Side-chain changes in a minibinder against a Bacillaceae PTS protein

The starting design was an 81-residue helical minibinder that rested two helices against its target, a phosphotransferase system (PTS) protein from Bacillaceae, or possibly one domain of it. All structures were modelled, and every verdict on binding is a prediction from those models, not a measurement.

Target sequence: MKNILLACSSGMSTSLLVTKMEEVAKEQGIEVNIWAVGQDKAQTEMEKADVLLIGPQMRFMKKKFEKMASEYNLPLDVIDPVAYGRVDGKAVLNKALELIGD

Starting design: SAKEALKEYIRSEHELARVIVGQAELPYIPFHVADFRMLMSPYLSEEDVRRFFRMAGRARTREEFLRLLDIIYEELIRRAN

Predicted starting complex, target first:
Amino acid sequence: MKNILLACSSGMSTSLLVTKMEEVAKEQGIEVNIWAVGQDKAQTEMEKADVLLIGPQMRFMKKKFEKMASEYNLPLDVIDPVAYGRVDGKAVLNKALELIGD
Amino acid sequence: SAKEALKEYIRSEHELARVIVGQAELPYIPFHVADFRMLMSPYLSEEDVRRFFRMAGRARTREEFLRLLDIIYEELIRRAN
């Protein structure tokens, strides 16, 4: 089970992206648990995550999240805006798995 | 200053939104535009929020959505001044 946390500021595009990522994971036979929270809840949710993906609209929070995440050795990165715009579930999922170390 | 910081934030988010919409497949564009409108809504009048919602509902092409982003940006900057 791979626990993938998204820190995003919007629900509409983020929900679609999560759905696309889940579809790709199912096709690849990868068990995932993917959920999104706003910035206020990101710190408390990090304990449950194997990786944090930051929505491009929250890109300025990356250094703050890195400091919080260091306590849990939690890898993280900002979602590529191109992949986000294309709702490219495969690219975003592959980045998450790459950060985890698969 | 607070005014200049707000304008820089608006400019940065507008630029990001144009990149996102520019790369999006057409069916996804309305969702990305809705996200931008929601994000910027605290800085707009309620009348403009409703107006831009209706404009988004009428837009059909990438170019029309990009123009809407620019129209919203211009109003955001005008109000920030």

On the binder's first helix, S12 hydrogen-bonded to target R59 and E13 formed a salt bridge with it. Further along, L16 lay against target P56, Q57, R59 and P81, I20 against target Y84, and Q23 against target V82, with a hydrogen bond to target R86. Loop residue A24 met target G85. On the second helix, Y28 and F31 covered target L16, while H32 and D35 both hydrogen-bonded to target S13. H32 also rested on target Y84 and G85 and bonded to the latter's backbone. This design served as the first running best.

1. Following E13D/I20V, the target was predicted to be bound far more weakly than by the running best. The mutant had no reliable pose. Both changes removed one carbon, from the salt-bridge partner of target R59 and from the side chain resting on target Y84. Reduced reach may have mattered, but the two effects could not be separated.

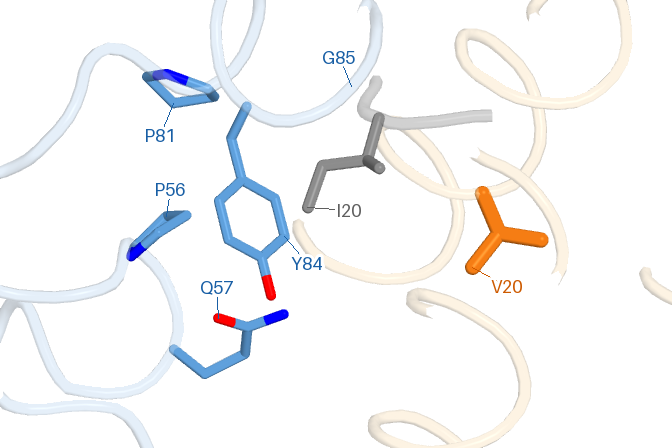
I20V overlaid on the earlier pose near target P56, Q57, P81, Y84 and G85, with the old side chain gray, the new one orange and target residues blue. Here and below, any dashes link polar atoms that lie close in one sampled model; a bond that most other predictions lack is treated as absent in the text.

2. Incorporating E13K/D35G was predicted to reduce affinity sharply. No dependable binding arrangement emerged. Lysine put a positive charge where glutamate had paired with target R59, and glycine removed the side chain that had bonded to target S13. Charge repulsion and lost hydrogen bonds were both plausible causes.

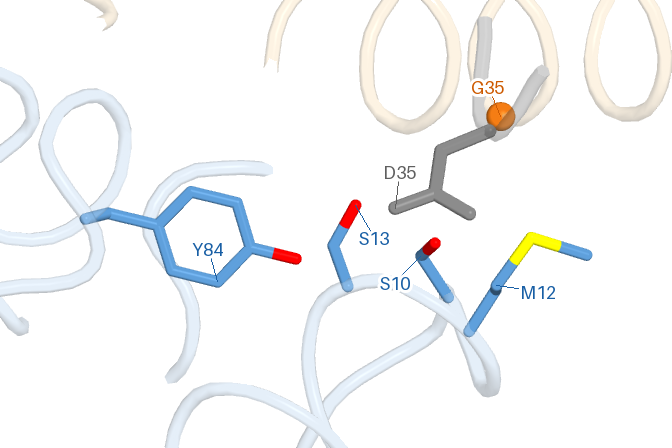
D35G with target S10, M12, S13 and Y84.

3. The I20F change was predicted to hurt binding badly. Isoleucine had lain against target Y84, but with the larger, rigid ring in its place the mutant could not be positioned with confidence. The substitution was unfavorable in this particular sequence, and no contacts were available to show why.

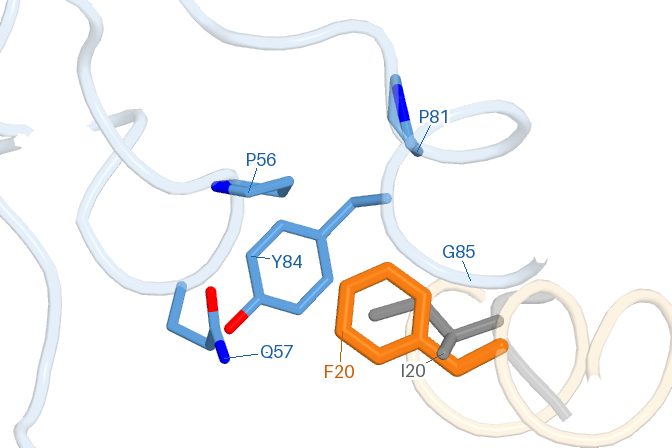
I20F with target P56, Q57, P81, Y84 and G85.

4. The E13K/H32Y mutant's computed affinity was far lower than that of the running best. Its placement was again uncertain. Besides reversing the charge beside target R59, it replaced the compact imidazole that had bonded to target S13 and G85 with a longer ring unlikely to reproduce that geometry. Either change could have been responsible.

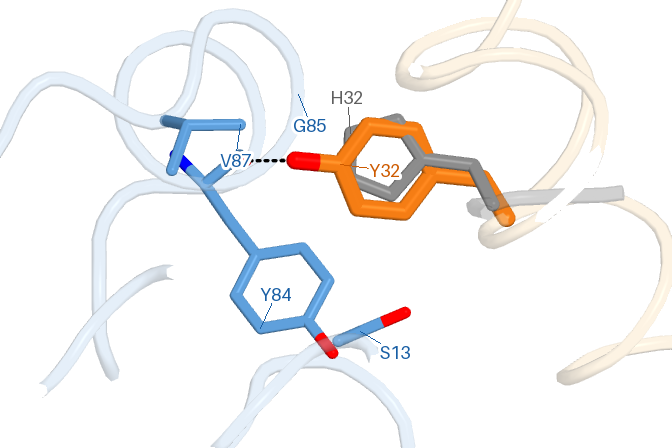
H32Y with target S13, Y84, G85 and V87.

5. Predicted affinity after S12I stood far below that of the running best. Serine's hydrogen bonds to target R59 gave way to packing against target F60. The new nonpolar contact apparently did not compensate, suggesting that a polar side chain was better suited to the arginine's surroundings than a branched hydrocarbon.

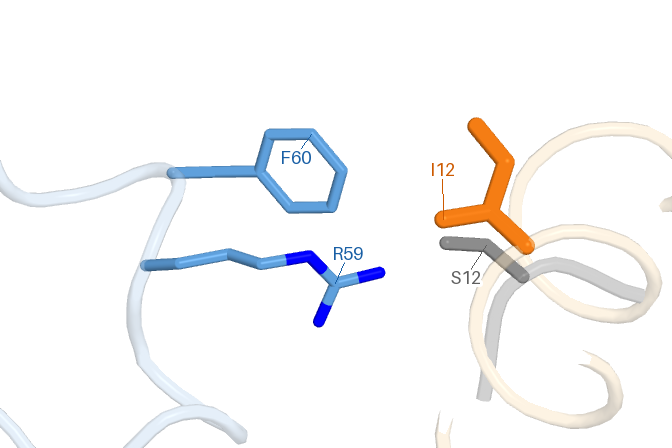
S12I with target R59 and F60.

6. The E25D/D35N mutant was predicted to be a worse binder than the running best. Loop position 25 only grazed the target with either residue. N35, however, no longer bonded to target S13 and merely brushed it and target S10, G11 and Y84. Loss of the carboxylate, a strong acceptor for backbone and hydroxyl donors, was the likelier cause, though it was not tested alone.

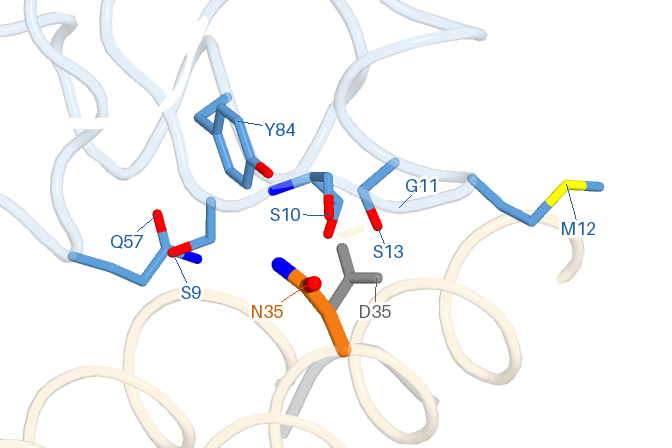
D35N with target S9, S10, G11, M12, S13, Q57 and Y84.

7. Following H32W/D35Q, modelled binding was weaker than for the running best. W32 lay against target S13, Y84 and G85 without histidine's hydrogen bonds, and Q35 bonded to target Q57 instead of S13. Binder I20 gained contact with target G85, but binder A24, Y28 and F31 each lost a contact. Together, the larger side chains seemed to loosen the second helix's hold.

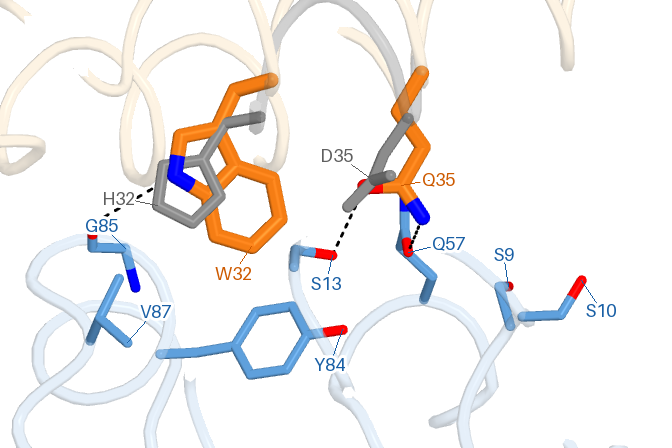
H32W/D35Q with target S9, S10, S13, Q57, Y84, G85 and V87.

8. Incorporating E13Q/E75R was predicted to boost affinity, and this mutant became the running best. Q13 exchanged the salt bridge with target R59 for a hydrogen bond to the backbone of target Q57, which an amide can donate and a carboxylate cannot. Binder S12 lost one bond to target R59, but Y9 reached target F60, F36 reached target Q57, and H32 added a backbone bond to target S13. Position 75, on the fourth helix, made no lasting contact, so E13Q was the likelier contributor, although an indirect effect of R75 remained possible.

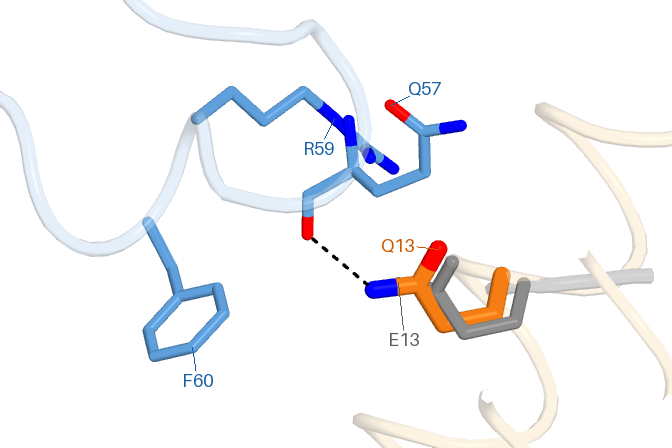
E13Q with target Q57, R59 and F60.

9. The L16S/Y28K change was predicted to hurt binding severely. The model gave no trustworthy pose. Binder L16 had covered target P56, Q57, R59 and P81, and Y28 had covered target L16, R86 and V87. Serine presumably offered too little nonpolar surface, and lysine lacked the flat ring and brought positive charge near target R86. Their separate costs were unknown.

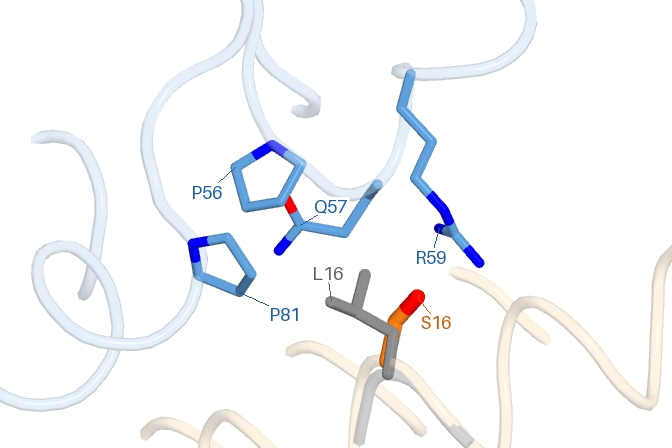
L16S overlaid on the earlier pose near target P56, Q57, R59 and P81.

10. The I20Y/D35I mutant's expected affinity was far lower than that of the running best. It could not be placed reliably. D35 had by then been bonding to the backbone of target M12 and S13 and to the S13 hydroxyl, which an isoleucine side chain cannot do. Tyrosine simultaneously introduced bulk and a hydroxyl beside target Y84, leaving the cause ambiguous.

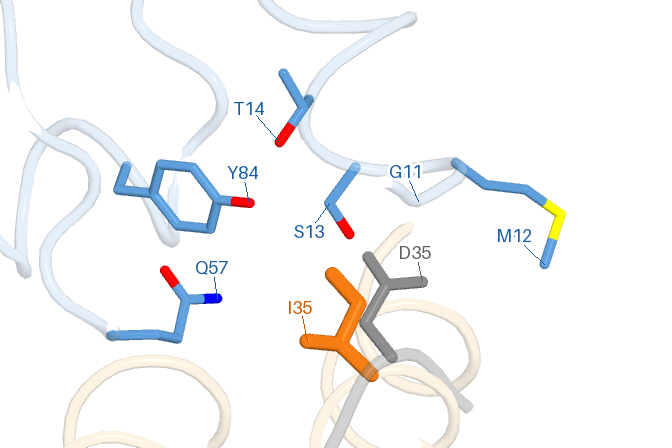
D35I overlaid on the earlier pose near target G11, M12, S13, T14, Q57 and Y84.

11. Predicted affinity after S12D stood above that of the running best, and the change was carried forward. The contacts did not explain the gain: serine's backbone bond to target R59 disappeared, D12 only skimmed that residue, and binder F36 lost contact with target Q57. Electrostatic attraction between aspartate and the nearby arginine was a reasonable inference.

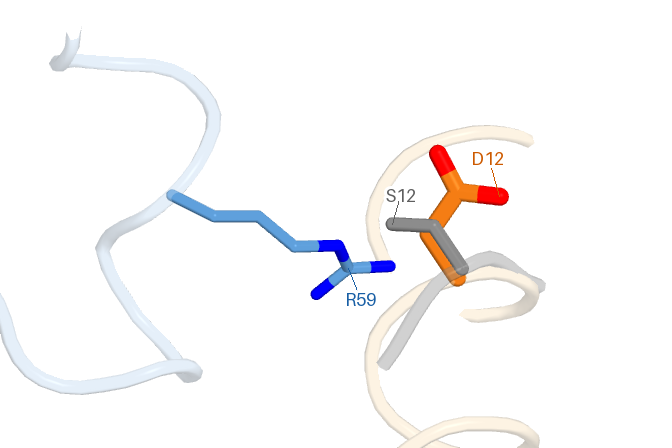
S12D with target R59.

12. The A24S/L39M mutant was predicted to be a much worse binder than the running best. Where alanine had lightly touched target G85 and R86, S24 bonded to the G85 backbone. M39 lay on target Q57 as leucine had, and binder Y28 lost contact with target R86. These small shifts did not account for so large a decline.

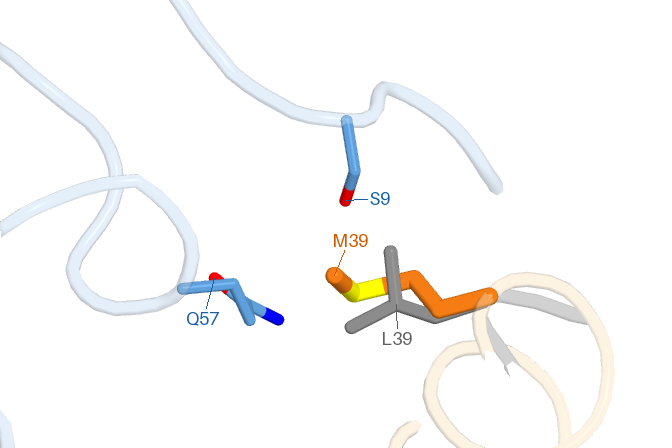
L39M with target S9 and Q57.

13. Following F31Y/H32Q, the target was predicted to be bound far less well than by the running best. Y31 stayed on target M12 and L16 and added a backbone bond to target S13. Q32 bonded to target S13, Y84 and G85 but lost histidine's backbone bond to S13 and its packing on G85. Binder Q23, A24 and Y28 gained contacts, while D35 lost target G11. Hydrogen bonding was evidently not enough; a flexible amide may have been a poor substitute for the ring, or the tyrosine hydroxyl may have been costly.

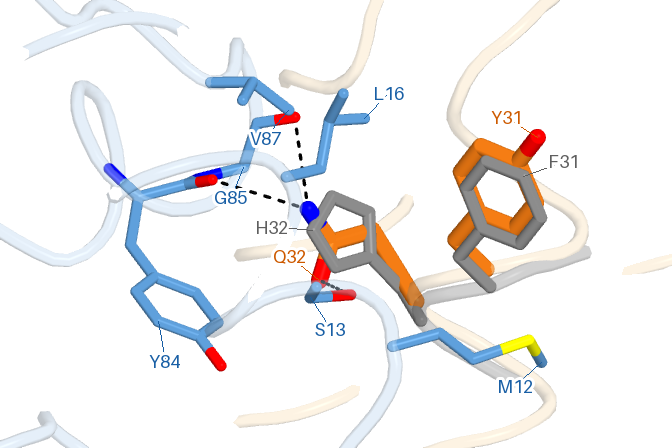
F31Y/H32Q with target M12, S13, L16, Y84, G85 and V87.

14. Incorporating V19F/I20F was predicted to raise affinity, making this mutant the running best. Valine had scarcely reached target P81, whereas F19 lay against P81 and V82. F20 extended isoleucine's contact with target Y84 to P56, Q57, P81 and G85. Binder Q23 gained target G85, and Y28 packed against and bonded to target K20, although binder L16, Y28 and L39 each lost a contact. Aromatic rings plausibly suited this proline-rich surface. Because I20F alone had fared poorly in the starting design, its value seemingly depended on F19, the previously retained changes, or both.

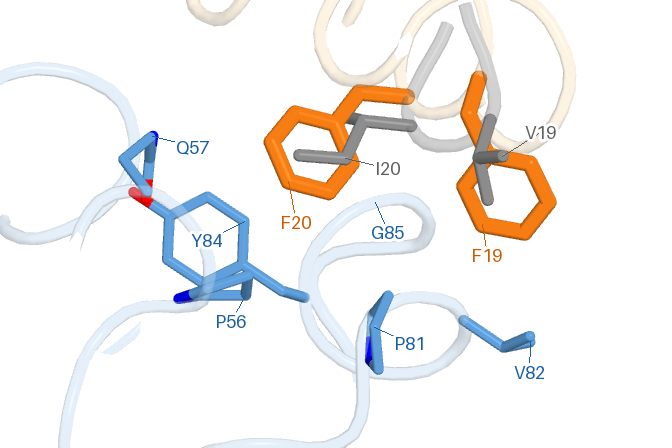
V19F/I20F with target P56, Q57, P81, V82, Y84 and G85.

15. The F31Y/H32F change was predicted to hurt binding greatly. Y31 kept its packing on target M12, S13 and L16 but lost the backbone bond to S13. F32 lay against target S13, Y84, G85 and V87 with none of histidine's hydrogen bonds, and binder Y28 stopped packing on target K20. Nonpolar contact apparently could not replace the lost bonds.

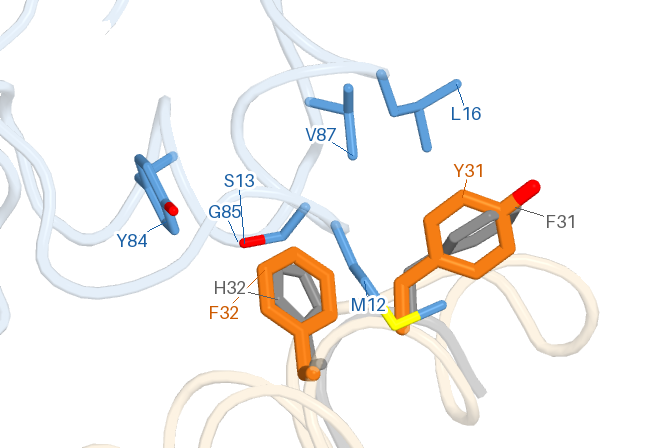
F31Y/H32F with target M12, S13, L16, Y84, G85 and V87.

16. The H32F mutant's modelled affinity was far lower than that of the running best. The same hydrogen bonds to target S13 and G85 vanished, as did binder F31's backbone bond and Y28's packing on target K20. H32F was thus sufficient for a large decline without F31Y. Taken with the other substitutions here, this suggested that the site needed both histidine's compact ring and its polar nitrogens.

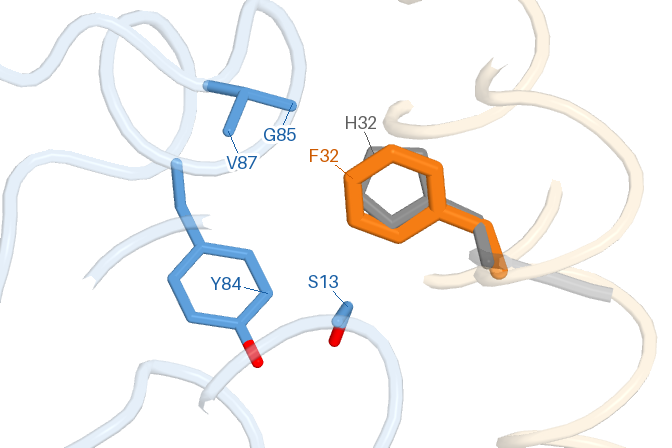
H32F with target S13, Y84, G85 and V87.

17. Predicted affinity after F20Y stood far below that of the running best. Y20 kept all of phenylalanine's packing partners and added a hydrogen bond to target Q57, while binder F31 lost packing on target S13. The contacts offered little explanation, but burying a hydroxyl in a snug, largely nonpolar site may have cost more than the new bond returned.

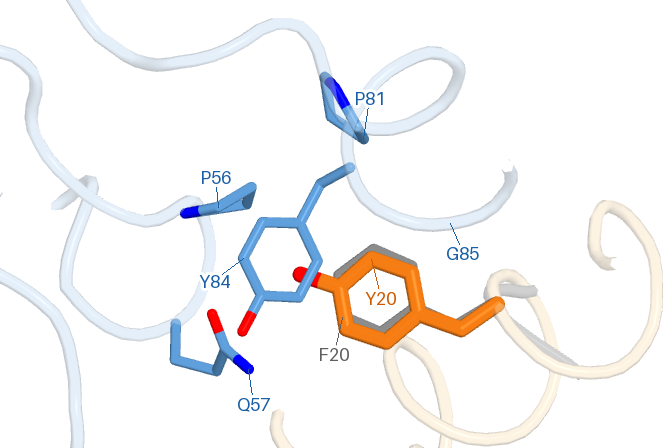
F20Y with target P56, Q57, P81, Y84 and G85.

The best design overall was mutant 14, which carried S12D/E13Q/V19F/I20F/E75R and was predicted to bind far better than the starting design. Its interface was modelled with confidence, and in this model D12 formed a salt bridge with target R59.

Final design: SAKEALKEYIRDQHELARFFVGQAELPYIPFHVADFRMLMSPYLSEEDVRRFFRMAGRARTREEFLRLLDIIYERLIRRAN

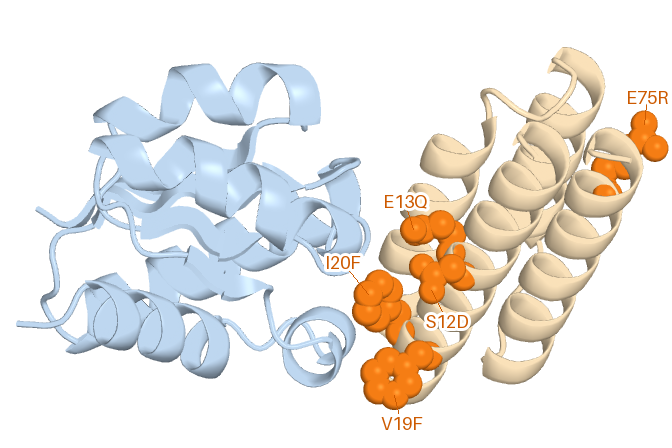
The final complex, with the target pale blue, the binder pale orange and side chains differing from the start as orange spheres.

The predictions favored a binder that combined close polar contacts around target S13 with broad nonpolar packing beside them. On the second helix, they favored histidine at 32, bridging target S13 and G85, and aspartate at 35, bonding to target M12 and S13. Every mutant that replaced either was predicted to bind worse, although only H32F was tested alone. Aromatic Y28 and F31 covered target L16, with Y28 also bonding to target K20.

On the first helix, the predictions favored aspartate at 12 near target R59 and, less certainly, glutamine at 13 against target Q57. Leucine at 16 and paired phenylalanines at 19 and 20 covered the surface formed by target P56, P81, V82 and Y84, with binder Q23 bonding to target R86 at its edge. The clearest choices to avoid were isoleucine at 12, phenylalanine at 32, tyrosine at 20, and phenylalanine at 20 without the accompanying changes. Lysine at 13, tyrosine at 31, L16S/Y28K and A24S/L39M were also disfavored, but only as tested in pairs. An added hydrogen bond did not by itself signal better predicted binding.